Client: The target is phosphocarrier protein HPr from Mycoplasmatota: MKQHRFVISSKEGLHARPAAKLSQLASTYQDRIDIIYEDCQMTLKSIIGVMSLGIPEGAEFYIQVEGRNEDEMISRVQNLLLEEGLIE

The starting nanobody, numbered sequentially along its chain, is: QVQLQESGGGLVQPGGSLTLSCAASGYTLKDHVVGWFRQAPGKENEGVAAIIDGVGFTTYADSVKGRFTISRDNAKDTVYLRMNSLKPEDTAIYYCASVDLSRPGRRRKIYWGQGTQVTVSS

Predicted complex (target, then binder):
Amino acid sequence: MKQHRFVISSKEGLHARPAAKLSQLASTYQDRIDIIYEDCQMTLKSIIGVMSLGIPEGAEFYIQVEGRNEDEMISRVQNLLLEEGLIE
Amino acid sequence: QVQLQESGGGLVQPGGSLTLSCAASGYTLKDHVVGWFRQAPGKENEGVAAIIDGVGFTTYADSVKGRFTISRDNAKDTVYLRMNSLKPEDTAIYYCASVDLSRPGRRRKIYWGQGTQVTVSS
């Protein structure tokens, strides 16, 4: 199990377009991948669930991966967040 | 009262096609993200496809990519899931869900439909 902390730097927060790309990336992973925000932990594979969190600018959240190639999957998530301008 | 209603489910043979509809009443789907989910007996709920208003972005589960197409008709407040090349493993109750993106807030309400059964069997 690997867990990685991220902080949103985008003024729009974790908004719809990058959230959809993130959920799409998560759906390619055969094992468990979750997003953790405040008191909530849910699958990263669900765009509906992710958008319901309403993660704003400056908020911290975690991505937790349990399965095969955990470090690679964390790196792919990080690269996507950087490419979409959500983190610095 | 705010409701989502699915329709278009049924029994179909392998290789067949169905189109599911998700219609909103009591609210508009403008500025919503809308998704389709399915649950087969004894299995967890699985996200199938989603569409995001205003950005024209769509996503699909790998298991349905190339076979299913999600689309939206904002004039009718309806989202469609066109399902082609259906397989027995596509058998499930299909639910639509939406999240309103127009209001600020930390948490957003998820609106769920009641589900429509799709059965793929010879």
């Amino acid at each position: 199990m690997k867990q990685h902390r991220f902080v949103i730097s985008s003024k729009e927060g974790l908004h719809a377009r990058p959230a959809a790309k993130l959920s799409q990336l998560a759906s390619t992973y055969q094992d468990r991948i979750d997003i953790i925000y405040e008191d909530c932990q849910m699958t990263l594979k669900s765009i509906i669930g992710v958008m319901s969190l309403g993660i704003p600018e400056g908020a911290e959240f975690y991505i937790q991966v349990e399965g095969r190639n955990e470090d690679e999957m964390i790196s792919r998530v990080q690269n996507l967040l950087l490419e979409e301008g959500l983190i610095e | 009262q705010v409701q989502l209603q699915e329709s278009g489910g049924g029994l179909v043979q392998p290789g067949g096609s169905l189109t599911l509809s998700c219609a909103a009443s009591g609210y508009t789907l403008k500025d919503h993200v809308v998704g389709w989910f399915r649950q087969a007996p004894g299995k967890e709920n699985e996200g199938v496809a989603a569409i995001i208003d205003g950005v024209g972005f769509t996503t699909y589960a790998d298991s349905v990519k190339g076979r299913f197409t999600i689309s939206r008709d904002n004039a009718k407040d309806t989202v469609y899931l066109r399902m082609n090349s259906l397989k027995p493993e596509d058998t499930a109750i299909y639910y639509c869900a939406s999240v309103d993106l127009s209001r600020p807030g930390r948490r957003r309400k998820i609106y769920w439909g009641q589900g429509t059964q799709v059965t793929v069997s010879s």

Consultant: Every structure and binding outcome discussed here is computed, not measured.

Client: Binder Thr59 in CDR2 grazes target Ala20 and Gln24. In CDR3, Val99 rests on target Ile48, Met51 and Ser52, and Gly105 brushes Gly54. Does T59P+V99P+G105R strengthen predicted binding?

Consultant: No, predicted binding weakens greatly, and no reliable pose emerges. Prolines may distort the backbone, but the three effects cannot be separated.

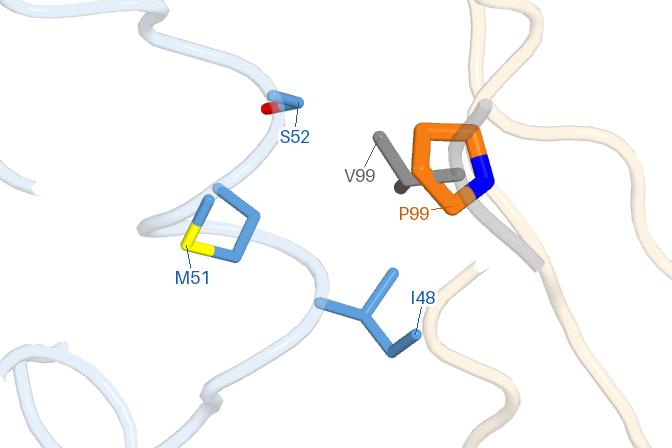
V99P overlaid on the earlier pose near target Ile48, Met51 and Ser52, with the old side chain gray, the new orange and the target blue. These views use one predicted model apiece and draw its polar contacts as dashes; some don't hold up in repeat predictions, and the text doesn't count them.

Client: Binder Arg108 in CDR3 hydrogen-bonds to target Met51's backbone, and both leans on Ser52 and pairs backbones with it. Is it correct that R108K is predicted to outperform the parent sequence?

Consultant: Incorrect; they are on par. Lysine keeps both Ser52 contacts and loses the Met51 bond, while binder Arg107 gains backbone bonds that may compensate.

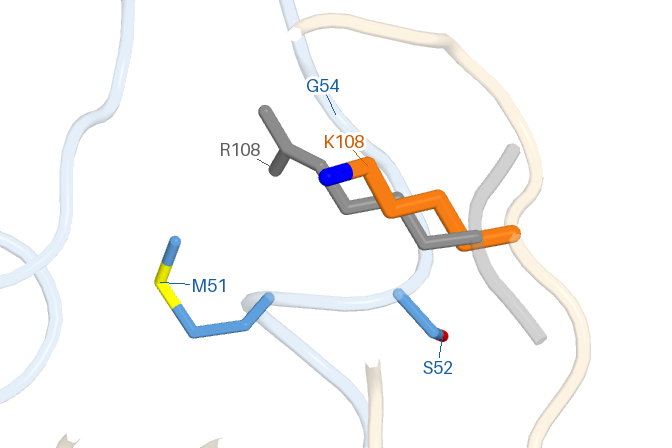
R108K beside target Met51, Ser52 and Gly54.

Client: Binder Ala50 in CDR2 hardly reaches target Ile47. Statement: A50N would impair predicted recognition. True?

Consultant: Not true; recognition is predicted to improve, and this becomes the parent sequence. Asn50 settles against Ile47, probably filling space that alanine leaves empty, although binder Ile52 loses contact with target Ala16.

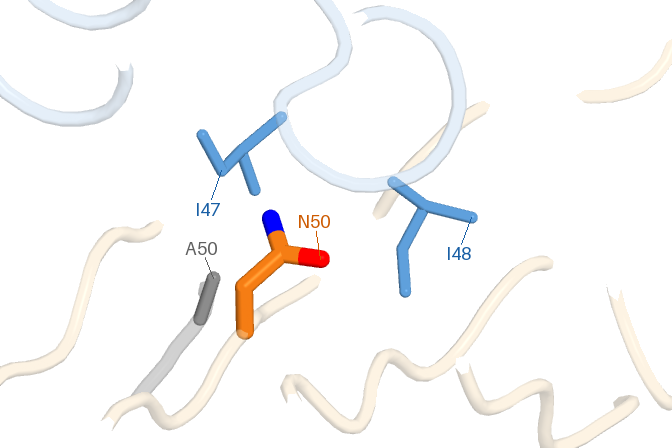
A50N beside target Ile47 and Ile48.

Client: Binder Val33 in CDR1 lies against target Ile47, Ile48 and Met51. In CDR3, Arg107 forms salt bridges with target Glu38 and Asp39 and touches Leu53, while Arg108 holds Met51 and Ser52. Say what V33L+R107W+R108V does to the interaction.

Consultant: It loosens the modelled interaction drastically, leaving no trustworthy pose. Crowding at 33 or the loss of two positive charges could be responsible.

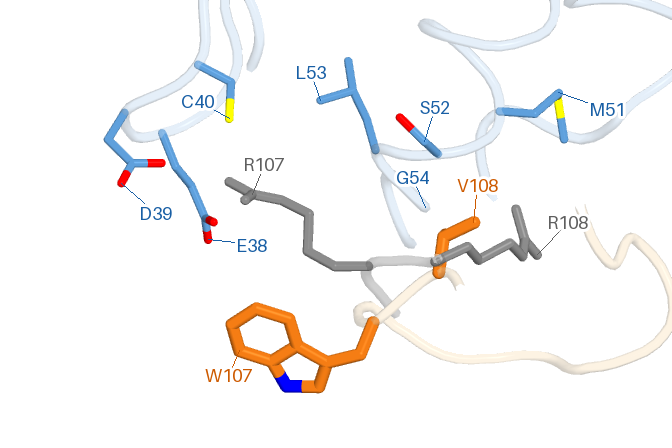
R107W+R108V overlaid on the earlier pose near target Glu38, Asp39, Met51 and Ser52.

Client: Binder Gly105 skims target Gly54 and Pro56. Would G105I help or hurt?

Consultant: Hurt, in the prediction. Isoleucine only grazes Gly54. The contacts explain little, but the loop may need glycine's backbone freedom.

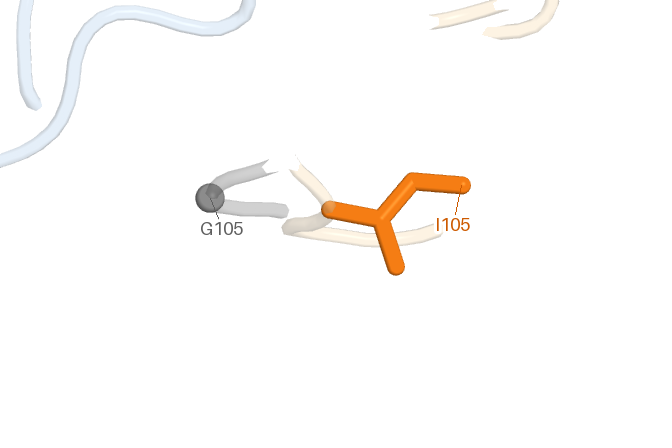
G105I with the old binder overlaid on the new pose, and no target residue near enough to draw.

Client: Binder Val33 covers target Ile47, Ile48 and Met51. In CDR2, Val55 has no lasting contact and Thr59 now rests on target Gln24. Suppose V33A+V55I+T59A were present. Would this become a poorer binder?

Consultant: No, a better one by prediction, and all three carry forward. Ile55 reaches target Ala16 and Arg17, while Ala33 just brushes Ile48 and Ala59 loses steady contact. The new packing plausibly drives the gain, though this round cannot assign credit.

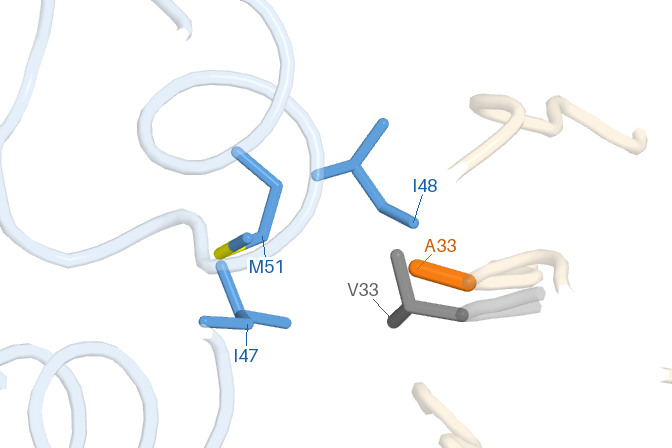
V33A beside target Ile47, Ile48 and Met51.

Client: Binder Arg108 still engages target Met51 and Ser52. Does R108K bring stronger predicted binding to this parent sequence?

Consultant: No; it roughly matches the parent sequence, which stays. The Met51 bond goes again and the Ser52 contacts remain. Binder Arg106 trades its bond to target Gly54 for Tyr37 and Glu38, suggesting an adaptable loop.

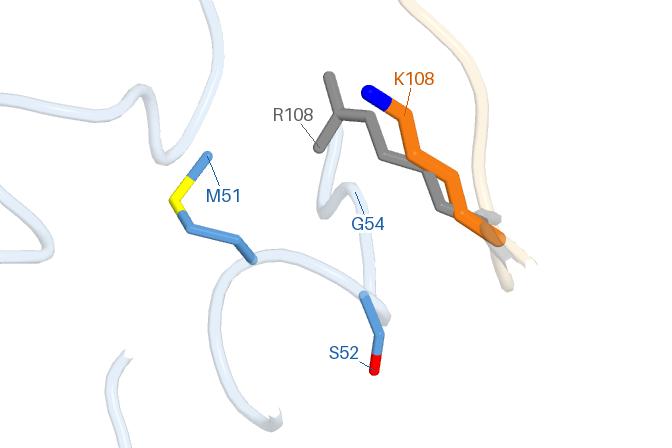
R108K near target Met51, Ser52 and Gly54.

Client: Binder Val99 sits against target Ile48, Met51 and Ser52. Is it correct that V99Q binds better in the prediction?

Consultant: Incorrect; it underperforms by a wide margin, with no dependable pose. A longer, polar side chain probably suits this largely hydrophobic helical patch poorly.

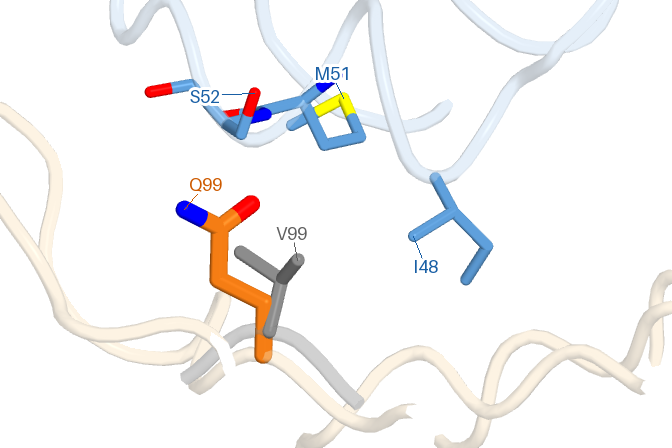
V99Q overlaid on the earlier pose near target Ile48, Met51 and Ser52.

Client: Binder Leu101 in CDR3 contacts target Met51, and Arg108 holds Met51 and Ser52. Statement: L101V+R108K would impair predicted recognition. True?

Consultant: Not true; predicted recognition improves, and both join the parent sequence. Val101 touches target Ala16 as well as Met51, Lys108 keeps Ser52, and binder Pro104 meets target Glu12. Since R108K alone is neutral on the same background, the compact valine probably makes the difference, perhaps by letting the loop sit closer.

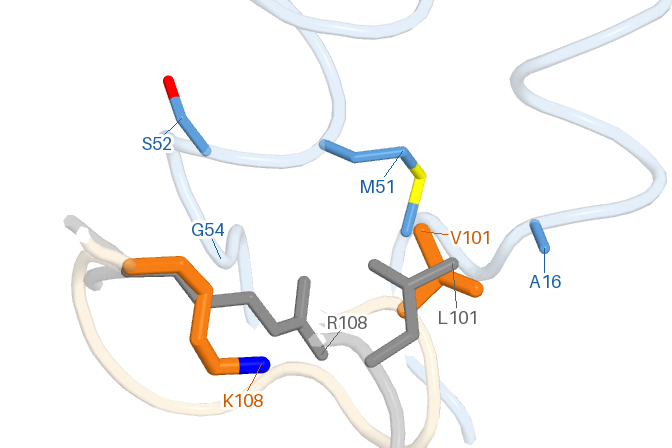
L101V+R108K beside target Ala16, Met51 and Ser52.

Client: Binder Ala33 grazes target Ile48, Phe57 in CDR2 lies on Ala20 and Gln24, and Ile110 in CDR3 on Ile48 and Ser52. Say what A33T+F57Q+I110L does to the interaction.

Consultant: It loosens the predicted interaction severely, and no credible pose is found. Losing the aromatic ring or reshaping the packing around Ile48 might each contribute.

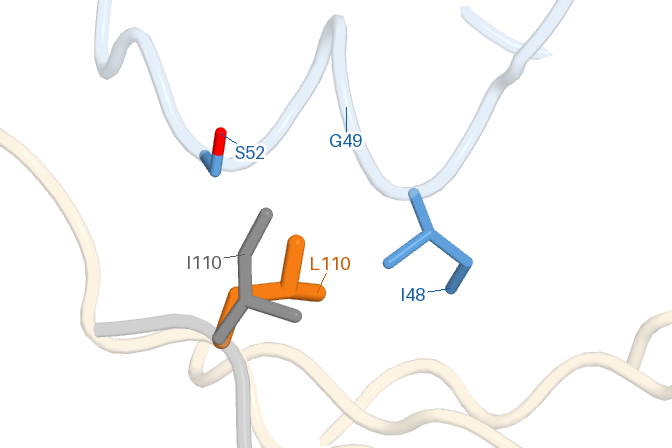
I110L beside target Ile48, Gly49 and Ser52.

Client: Binder Ile55 touches target Ala16 and Arg17, and Val99 touches Ile48, Met51 and Ser52. Would I55Y+V99L help or hurt?

Consultant: It is expected to hurt a great deal. Both larger residues keep the same partners, and binder Ile52 gains target Ala20, but Lys108 stops packing against Ser52. The contacts hardly explain such a drop; extra bulk at either position may spoil the fit.

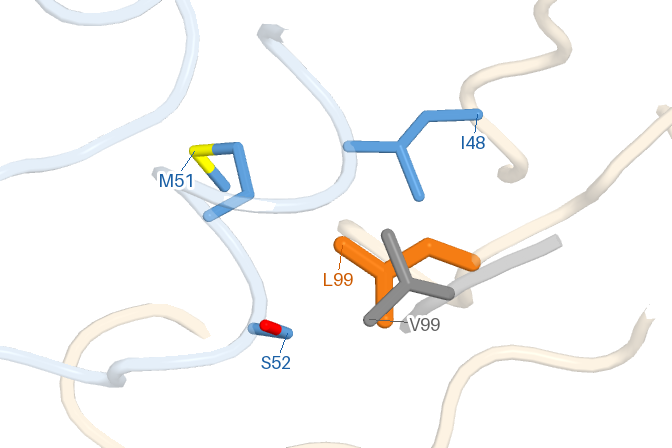
V99L beside target Ile48, Met51 and Ser52.

Client: Suppose I55V replaced that same binder isoleucine, which spans target Ala16 and Arg17. Would this become a poorer binder?

Consultant: Yes, a much poorer one in the model. Valine keeps Arg17 but loses Ala16. Isoleucine's one extra carbon appears to supply the needed reach, which supports V55I as a contributor to the earlier gain.

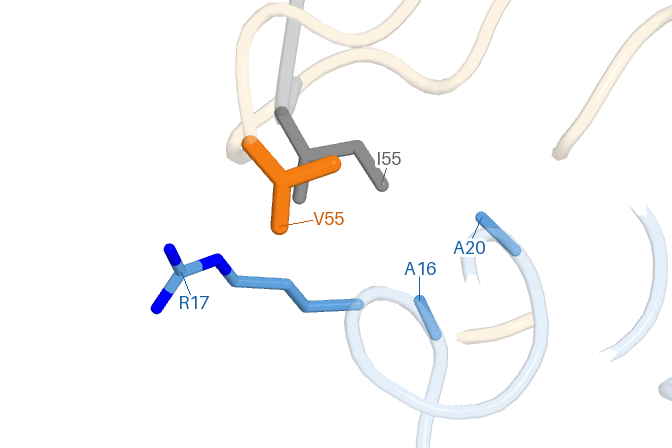
I55V beside target Ala16, Arg17 and Ala20.

Client: Binder Ala97 in CDR3 brushes target Ile48, while Ile110 rests on Ile48 and Ser52. Does A97V+I110G strengthen predicted binding?

Consultant: No, predicted binding weakens sharply. Val97 now presses on Ile48, but Gly110 makes no steady contact. Removing isoleucine's hydrophobic cover is the likelier cause, though valine could also crowd the site.

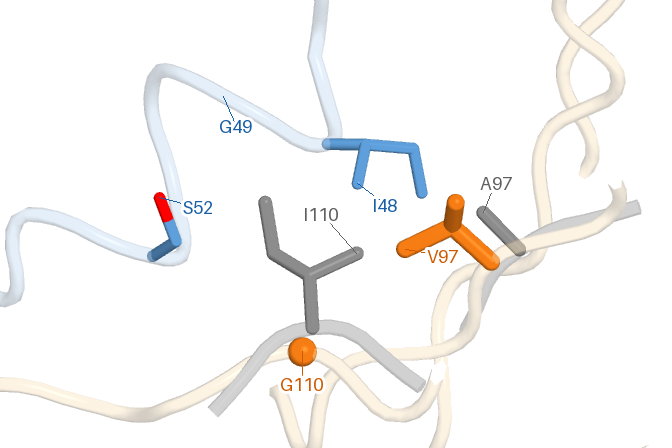
A97V+I110G beside target Ile48, Gly49 and Ser52.

Client: Binder Arg107 now pairs its charge with target Glu38 and leans on Leu53. Is it correct that R107F is predicted to outperform the parent sequence?

Consultant: Incorrect; performance is level, and arginine stays. Phenylalanine lies against target Tyr37, Glu38 and Leu53, with backbone bonds to Ser52 and Leu53, and binder Arg106 takes over the salt bridge. The target's Ala16 and Glu12 lose their contacts with binder Val101 and Pro104, so gains and losses may cancel.

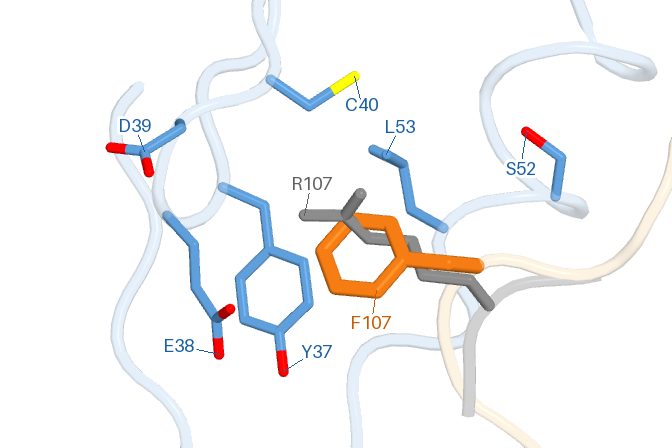
R107F beside target Tyr37, Glu38, Ser52 and Leu53.

Client: Binder Phe57 covers target Ala20 and Gln24. Statement: F57S would impair predicted recognition. True?

Consultant: True, the model shows impaired recognition. Serine scarcely reaches either residue, so the broad ring probably buries helix surface that a small polar group cannot.

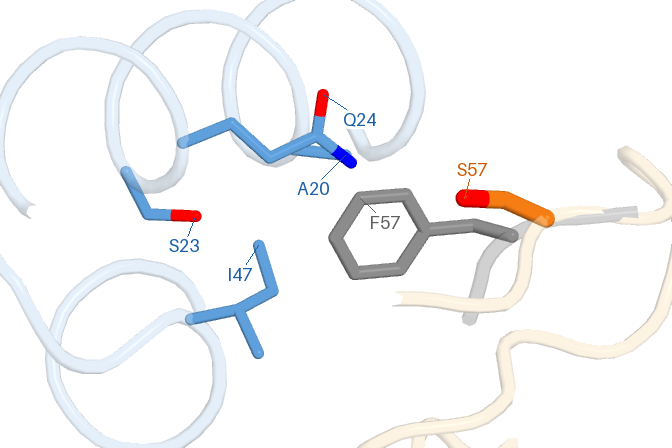
F57S beside target Ala20, Ser23 and Gln24.

Client: Binder Arg106 in CDR3 shares a backbone hydrogen bond with target Gly54. Say what R106I does to the interaction.

Consultant: Nothing notable; the predicted interaction holds, and the parent sequence is kept. Isoleucine loses that bond and only skims target Ser52 and Gly54, so neither the bond nor this charge seems essential here.

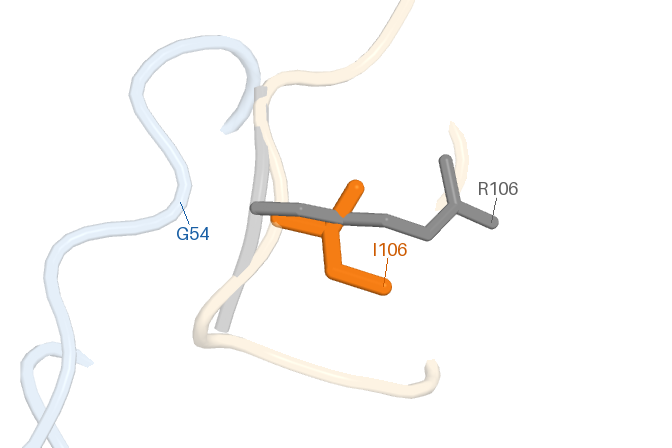
R106I beside target Gly54.

Client: Binder Ala97 grazes target Ile48, Val101 touches Ala16 and Met51, and Gly105 now has a backbone bond to Gly54. Would A97G+V101F+G105L help or hurt?

Consultant: Hurt, and heavily, by prediction. Gly97 and Phe101 keep the same partners, but Leu105 loses the bond and binder Pro104 leaves target Glu12. Added bulk may displace the loop, consistent with G105I, although no substitution is isolated.

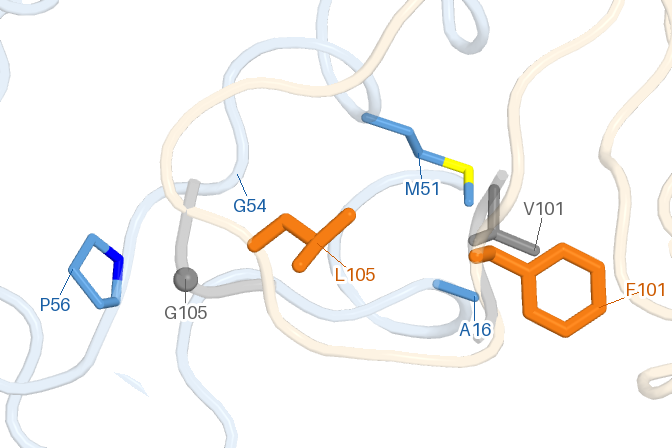
V101F+G105L beside target Ala16, Met51, Gly54 and Pro56.

Client: Which design is best overall?

Consultant: The one carrying V33A+A50N+V55I+T59A+L101V+R108K, which has a confidently modelled interface and is predicted to bind far better than the start: QVQLQESGGGLVQPGGSLTLSCAASGYTLKDHAVGWFRQAPGKENEGVANIIDGIGFTAYADSVKGRFTISRDNAKDTVYLRMNSLKPEDTAIYYCASVDVSRPGRRKKIYWGQGTQVTVSS

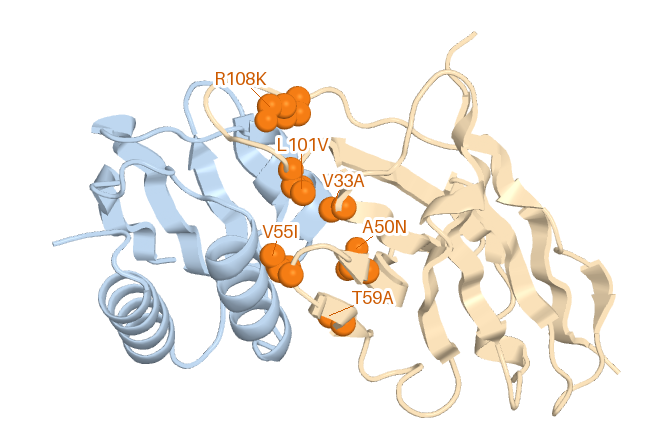
The whole final complex, with the target pale blue, the binder pale orange and side chains that differ from the start as orange spheres.

Client: What does this target want from a binder?

Consultant: The predictions favor closely sized, mostly hydrophobic side chains against its helices. Binder Val99, Ile110 and framework Phe37 cover target Ile48, with Val99 also reaching Met51 and Ser52, while Asn50 and Ile52 meet Ile47. A compact valine at 101 bridges target Ala16 and Met51, isoleucine at 55 spans Ala16 and Arg17, and an aromatic ring at 57 covers Ala20 and Gln24.

They also favor glycine at binder 105, in a loop whose backbone bonds to target Ser52 and Gly54. The side chains that follow are more forgiving: 106 accepts isoleucine, 107 phenylalanine, and 108 lysine or arginine. Each of those variants retains an arginine that can reach target Glu38, so that charge may still matter.

The models argue against glutamine at 99, shrinking 55 or 57, and bulk at 105. Enlarging 55, 99 or 101 and stripping the side chain from 110 also look risky, though that evidence comes only from combined substitutions.